# Mutating a minibinder against an ABC transporter ATPase

The target is an ABC transporter ATPase from Cytophagales, or possibly one domain of it: MIVPINELPATSRLWVYQADRDLTDEELEAIRPALYSFLDQWAAHGKALSAAGDFAFNRFLVIAVNEEQHGASGCSIDASVHFIKDLGNKLNINFFDRTKVLYLDKNDKINSKSLGEIKKEVIEGNLSPETRIFNTAVTTKKNFDDSFVINIKESWLNKWLPSTV

The starting binder has 71 residues: QASENMRAVFKEFYEEYKENLEELKKELSERSDLTPEQRRLIERRIRMYERYLERLERLIARLEEKEKAAQ

The predicted pose of the binder on its target:
Amino acid sequence: MIVPINELPATSRLWVYQADRDLTDEELEAIRPALYSFLDQWAAHGKALSAAGDFAFNRFLVIAVNEEQHGASGCSIDASVHFIKDLGNKLNINFFDRTKVLYLDKNDKINSKSLGEIKKEVIEGNLSPETRIFNTAVTTKKNFDDSFVINIKESWLNKWLPSTV
Amino acid sequence: QASENMRAVFKEFYEEYKENLEELKKELSERSDLTPEQRRLIERRIRMYERYLERLERLIARLEEKEKAAQ
């Protein structure tokens, strides 16, 4: 059963799916009902999950479950992946892009680089330590709320920052 | 052409939501075993789909107007 995401406990399990392109506001308006309908009917072992989800930054699909009483099963997770795959096929989007690291440029627009490319940019000093990147490895609502958008200096890329005097 | 393809996709979502709405209305009218809570849930879902259909209908109409203006 769907609930507002801001009502989920901090310990809620969370998935972030990264799209391979931005979605338009029109695309989001058209597909949010499909997401909400899926979440409202989403179940494990015949029992409804307390679930939430939305799209973030016109690029990420986010779903979360309050597992304090009843958790997602392998079959229920497979159902969500199938739904997301079908949704993406209708829009010619791959929501399972794991090949790019996304960051915000000075105009708050999303840019993308491969892992090797972004490491090189950081090593060479071409991206400031304050550059905001998207941490798609978050797995709880708390980690999402606290750490989804982080500066390079606070991220796993910090170790490649050039030394300053 | 990109606009025509997107309009076709949005029409597919419109028909899917319309079918889901009709199924919910049928469930509400035909099931005698619904609890008060289950009835409220179905009614909420009906209201959600009605709003989504109205918004999507306006979106499709706007795309049709843009296509005519670009001719």

The target site is mostly helical. Its nonpolar middle includes Ala30, Ile31, Pro33 and Leu87, bordered by acidic Glu26, Glu27, Glu29 and Asp40 and basic Lys90. The binder lays two helices across it.

All structures and effects on binding here are a prediction model's presumably sensible guesses, not measurements. Each round mutates the best design so far and is compared with it.

## Round 1

What does Y52W + L63V + K66R do in helix 2?

Result: The variant is predicted to bind far better and becomes the best design so far. Binder Trp52 keeps the tyrosine's contacts with target Pro33 and Tyr36, offering a broader ring. Two previously unengaged positions reach target Glu26: Val63 grazes it and Arg66 forms a salt bridge. All three mutations carry forward, though their separate contributions are unknown.

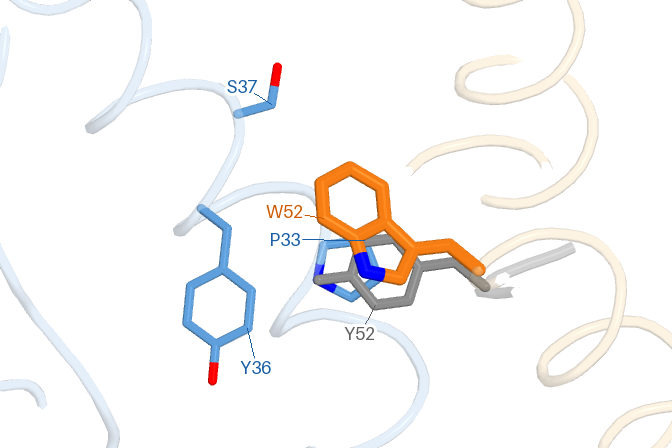
Y52W by target Pro33, Tyr36 and Ser37, with the old side chain gray, the new one orange and target residues blue. Only one of the repeated predictions is pictured each time, with dashes for its possible hydrogen bonds; a bond that most other predictions lack is treated as absent in the text.

## Round 2

Does exchanging positive side chains with R45K matter?

Result: This mutation is predicted to be neutral and is not kept. Lysine retains the salt bridge to target Asp40 but loses arginine's hydrogen bond to its backbone. Binder Arg44 also releases Asp40, while binder Met48 settles against target Tyr36, perhaps compensating.

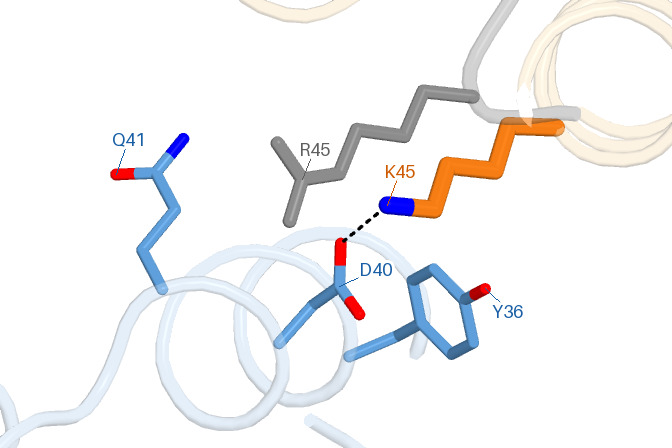
R45K beside target Tyr36, Asp40 and Gln41.

## Round 3

How does F10Y + R55T + K68A, spanning both helices, fare?

Result: It is predicted to bind far worse. Beforehand, binder Phe10 rests on target Glu26, Glu27 and Ala30, binder Arg55 brushes target Glu29, and binder Lys68 has no lasting contact. The variant cannot be placed reliably, so the cause remains open.

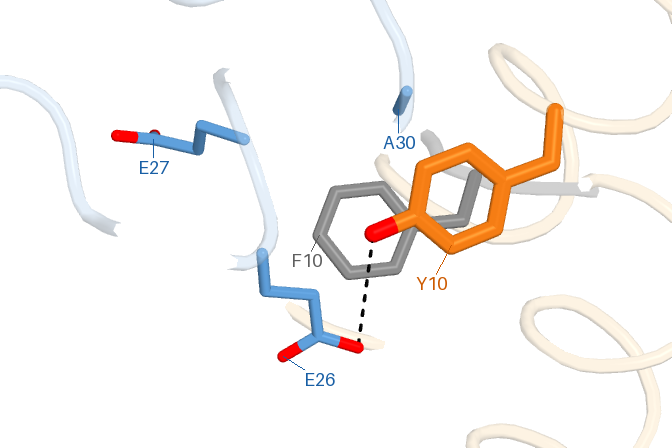
F10Y with target Glu26, Glu27 and Ala30.

## Round 4

What happens when L59A shortens a side chain in helix 2?

Result: Predicted binding diminishes sharply. Binder Leu59 lies against target Glu26 and Glu29, and the alanine variant has no dependable bound arrangement. Glutamates have nonpolar stems, which leucine may cover more effectively than alanine.

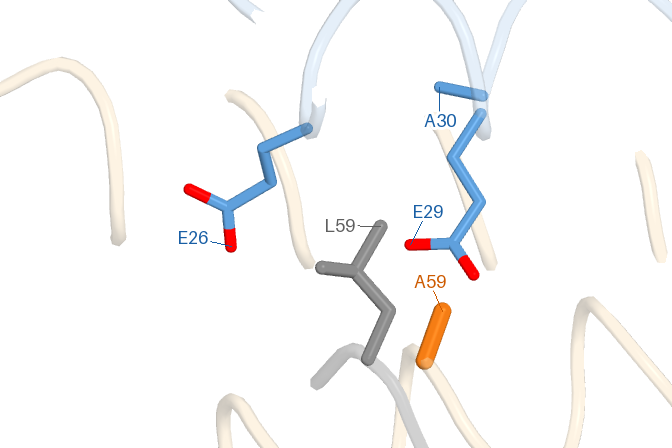
L59A near target Glu26, Glu29 and Ala30.

## Round 5

What follows when K25Q removes a charge from helix 1?

Result: Binding is predicted to stay about the same, and the mutation is set aside. Neither lysine nor glutamine steadily touches the target here, which probably explains the tolerance.

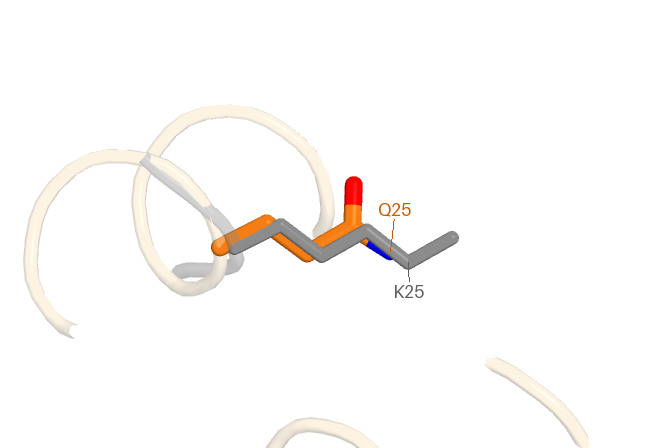
K25Q, with no target residue near enough to draw.

## Round 6

How does an aromatic ring from L41F affect things?

Result: The design is predicted to bind worse. Both leucine and phenylalanine at this helix 2 position contact target Met1. The rigid ring may fit less comfortably, but the contacts do not explain the decline.

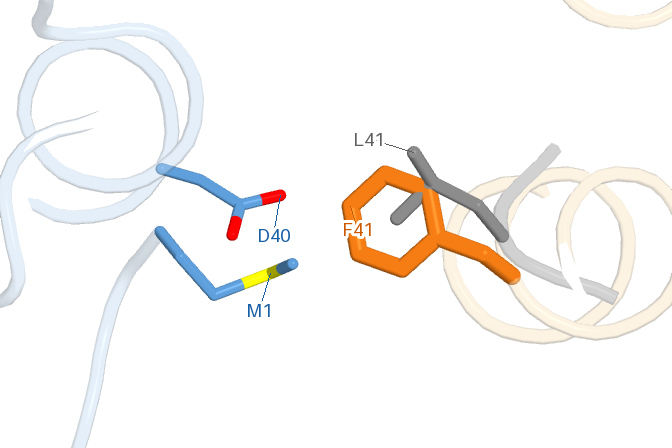
L41F next to target Met1 and Asp40.

## Round 7

What does R55T do by itself?

Result: It is predicted to be strongly deleterious. Threonine, like arginine, only skims target Glu29. Elsewhere, binder Arg62 switches its salt bridge from target Glu29 to Glu26, and binder Phe10 leaves target Glu27. Arginine's charge may suit this acidic region, and beta-branched threonine is generally a poorer helix former.

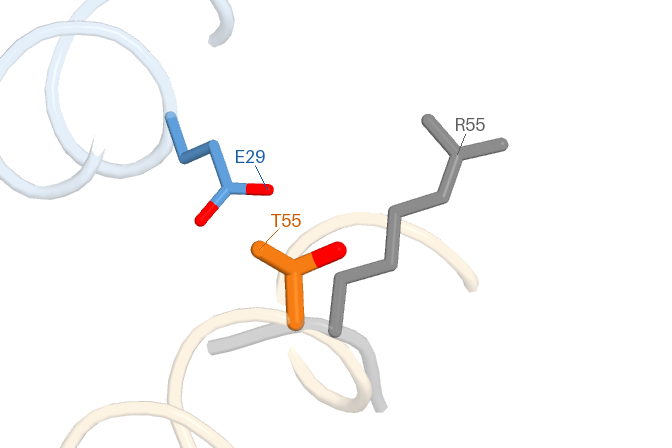
R55T alongside target Glu29.

## Round 8

Where does F10Y + L41Q + E54A lead?

Result: The combination is predicted to diminish binding greatly. It adds polarity where binder Phe10 meets target Ala30 and binder Leu41 meets target Met1, whereas binder Glu54 has no regular partner to lose. With no trustworthy complex to inspect, no one mutation can be blamed.

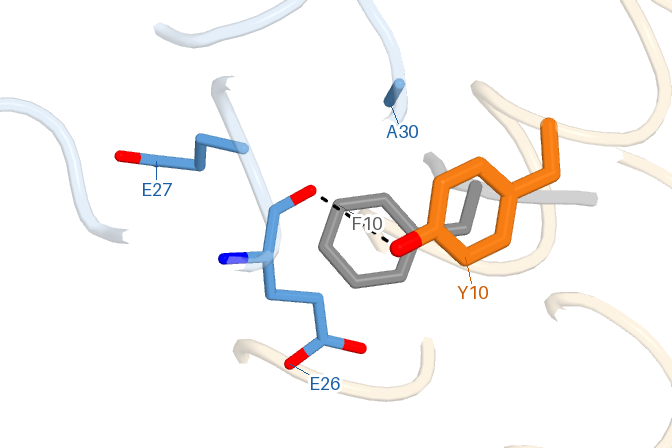
F10Y facing target Glu26, Glu27 and Ala30.

## Round 9

And what of F10Y alone, in helix 1?

Result: This variant is predicted to bind much worse. Binder Tyr10 hydrogen-bonds to target Glu26 and still lies against Glu26 and Ala30, but no longer Glu27. The new bond may not repay the cost of fitting a hydroxyl into the interface. This mutation could be enough to account for rounds 3 and 8.

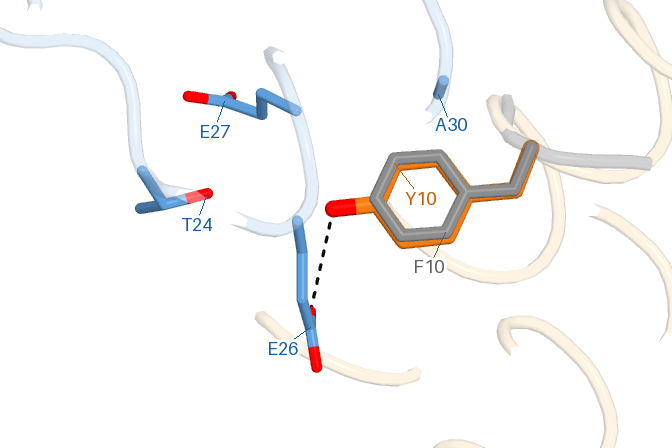
F10Y among target Thr24, Glu26, Glu27 and Ala30.

## Round 10

What is the effect of Y49H + W52I + R62N in helix 2?

Result: Together they are predicted to be highly deleterious. The replaced residues each have target partners: Tyr49 hydrogen-bonds to Ser37, Trp52 covers Pro33 and Tyr36, and Arg62 pairs with Glu29. Reduced reach, surface or charge could each matter, but the variant's placement is too uncertain to tell.

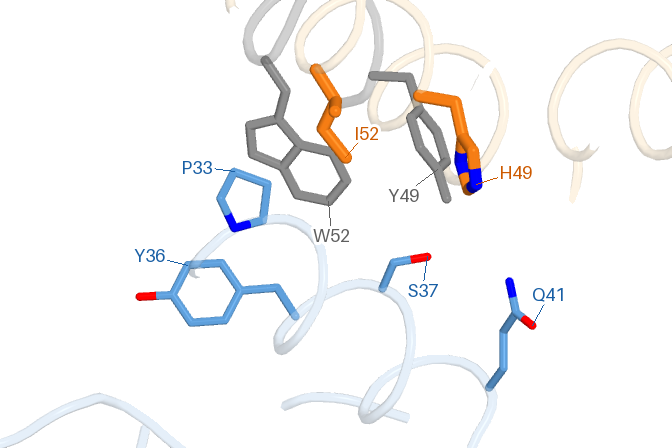
Y49H + W52I with target Pro33, Tyr36, Ser37 and Gln41.

## Round 11

How does the design respond to R45K + L59G + R62N?

Result: It is predicted to bind worse. Binder Lys45 still pairs with target Asp40, but binder Gly59 and Asn62 merely graze target Glu26, giving up leucine's packing and arginine's bridge to target Glu29. Binder Glu16, Arg44 and Tyr49 lose polar contacts too.

Meanwhile, binder Arg55 bridges to target Glu29 and binder Met48 meets target Tyr36. This rearrangement may be why the decline is milder than with L59A.

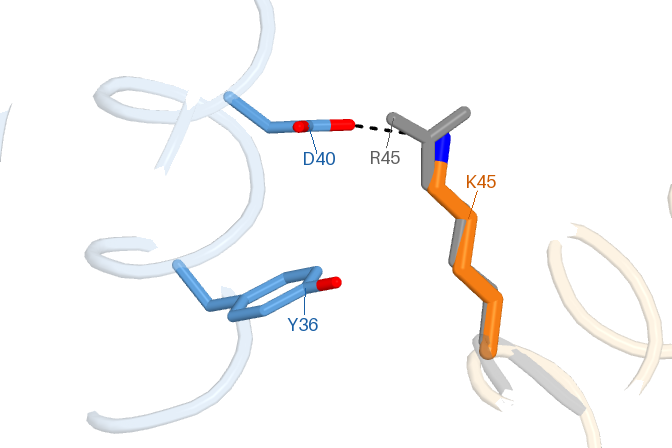
R45K near target Tyr36 and Asp40, with the old binder superimposed on the new pose.

## Round 12

What if L59H puts histidine in place of leucine?

Result: Much worse binding is predicted, with no convincing bound position. A polar ring seems a poor substitute for leucine against target Glu26 and Glu29. Considered with alanine and glycine, it suggests that both size and nonpolar character matter.

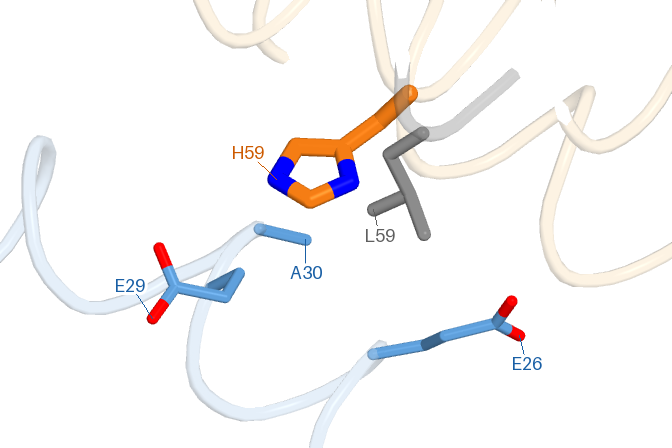
L59H beside target Glu26, Glu29 and Ala30.

## Round 13

How does F10M, trading a ring for a flexible chain, turn out?

Result: The mutation is predicted to diminish binding severely. Of phenylalanine's contacts, binder Met10 keeps only a faint touch on target Ala30. Gains elsewhere, including binder Met6 against target Leu91 and binder Glu12 pairing with target Lys90, do not compensate. Being nonpolar is apparently not enough here.

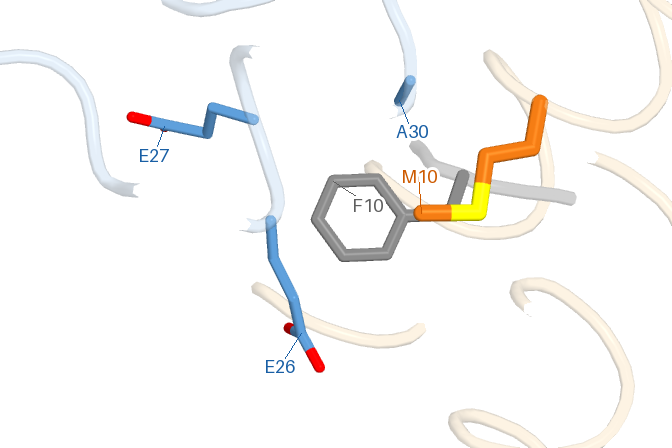
F10M by target Glu26, Glu27 and Ala30.

## Round 14

What comes of reversing a charge with R45E?

Result: The reversal is predicted to be very deleterious. Binder Glu45 sits close to target Asp40, replacing a salt bridge and backbone hydrogen bond with likely repulsion. Since lysine is tolerated, positive charge appears more important than arginine's exact shape.

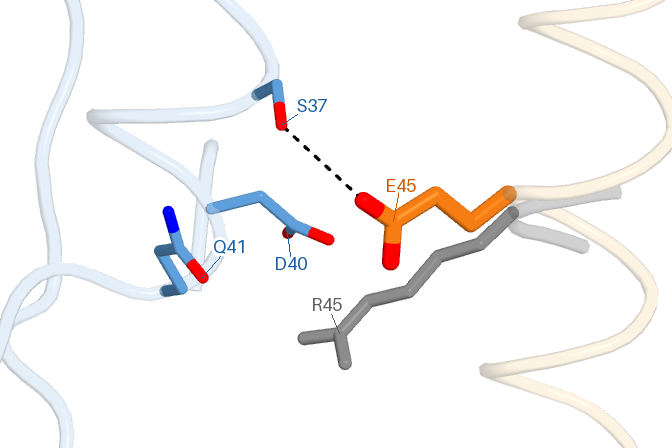
R45E with target Ser37, Asp40 and Gln41.

## Round 15

What happens when F10W + Y17N + W52K changes three aromatic residues?

Result: The binder is predicted to bind far worse. Tryptophan adds bulk near target Ala30, while asparagine and lysine replace rings that rest on target Pro33. Crowding and lost nonpolar surface are plausible causes, but no reliable complex emerges to distinguish them.

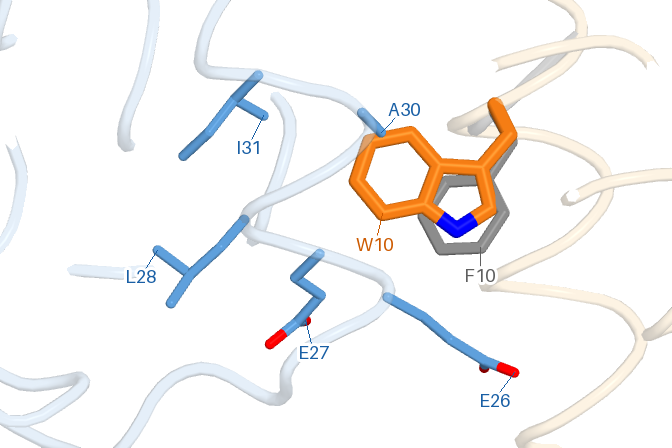
F10W near target Glu26, Glu27, Ala30 and Ile31, with the variant overlaid on the earlier design's pose.

## Round 16

How does V63H, toward the end of helix 2, play out?

Result: It is predicted to diminish binding markedly. Where valine hardly reaches target Glu26, histidine makes a hydrogen bond, while binder Phe10 loses target Glu27. The larger ring may shift neighboring packing, though the contacts give no clear explanation.

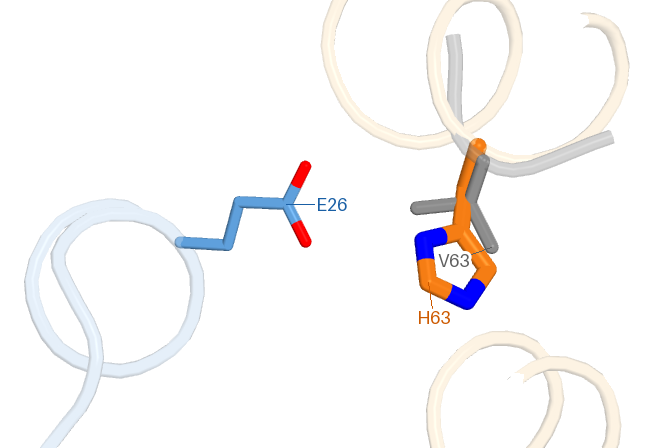
V63H next to target Glu26.

## Round 17

What does Y17L do in helix 1?

Result: It is predicted to boost binding greatly and is kept. Binder Tyr17 hydrogen-bonds to the target backbone at Ala30 and Ala34 and rests on Pro33 and Ala34. Leucine gives up those bonds and nestles against target Pro33 and Ser37.

The smaller side chain may let the helix seat better: binder Phe13 gains target Ala30, and binder Val9 and Glu12 engage target Lys90. This comes despite binder Phe10, Phe13 and Arg44 losing target Glu27, Lys90 and Asp40, respectively. Losing Glu27 alone therefore seems unlikely to explain the earlier declines.

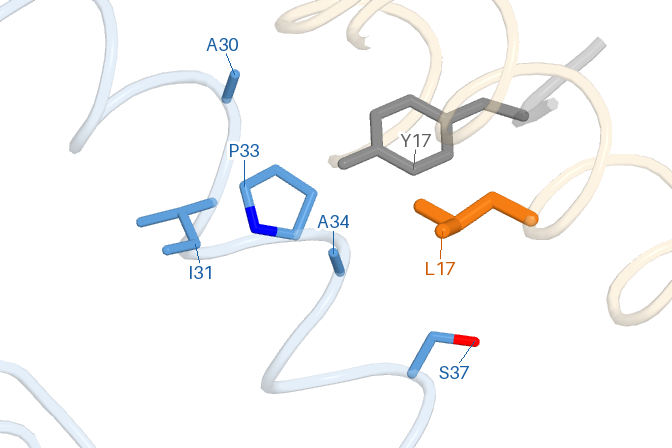
Y17L among target Ala30, Ile31, Pro33, Ala34 and Ser37.

## What the target wants

The best design overall carries Y17L + Y52W + L63V + K66R and is predicted to bind far better than the start, with a confidently modelled interface.

Final sequence: QASENMRAVFKEFYEELKENLEELKKELSERSDLTPEQRRLIERRIRMYERWLERLERLIARVEEREKAAQ

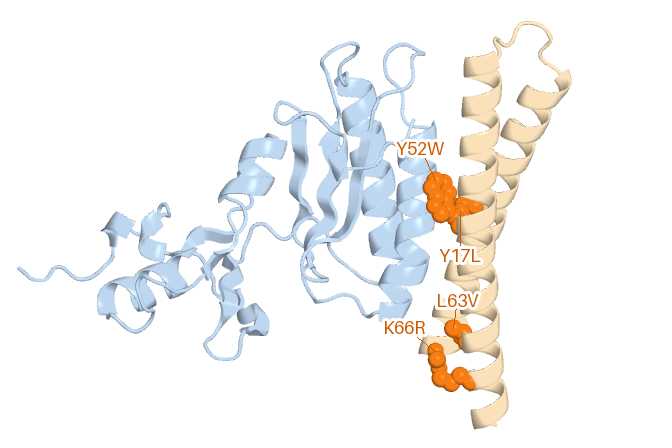
The final complex, with the target pale blue, the binder pale orange and side chains that differ from the start as orange spheres.

The predictions favor a closely fitted nonpolar center. Binder Phe10, Phe13, Leu17, Trp52 and Leu56 cover the target patch formed by Ala30, Ile31, Pro33, Tyr36 and Leu87. Binder Leu59 extends the packing to target Glu26 and Glu29, and binder Leu41 meets target Met1. Single mutations support phenylalanine at 10 and leucine at 17, 41 and 59, whereas Trp52, Val63 and Arg66 enter only as a group.

Around the edge, they favor complementary charges. Binder Arg45, Arg62 and Arg66 pair with target Asp40, Glu29 and Glu26, respectively, and binder Glu12 and Glu16 face target Lys90. Lysine also serves at 45, and arginine is preferred to threonine at 55 despite scant contact. Binder Asn20 hydrogen-bonds to target Ser37, and binder Tyr49 to target Asp40 and Gln41.

The predictions disfavor a negative charge at binder position 45, small or polar residues at 59, tyrosine or methionine at 10, phenylalanine at 41 and histidine at 63. At positions 10, 17 and 63, a well-fitting nonpolar side chain is predicted to bind better than the hydrogen-bonding alternative.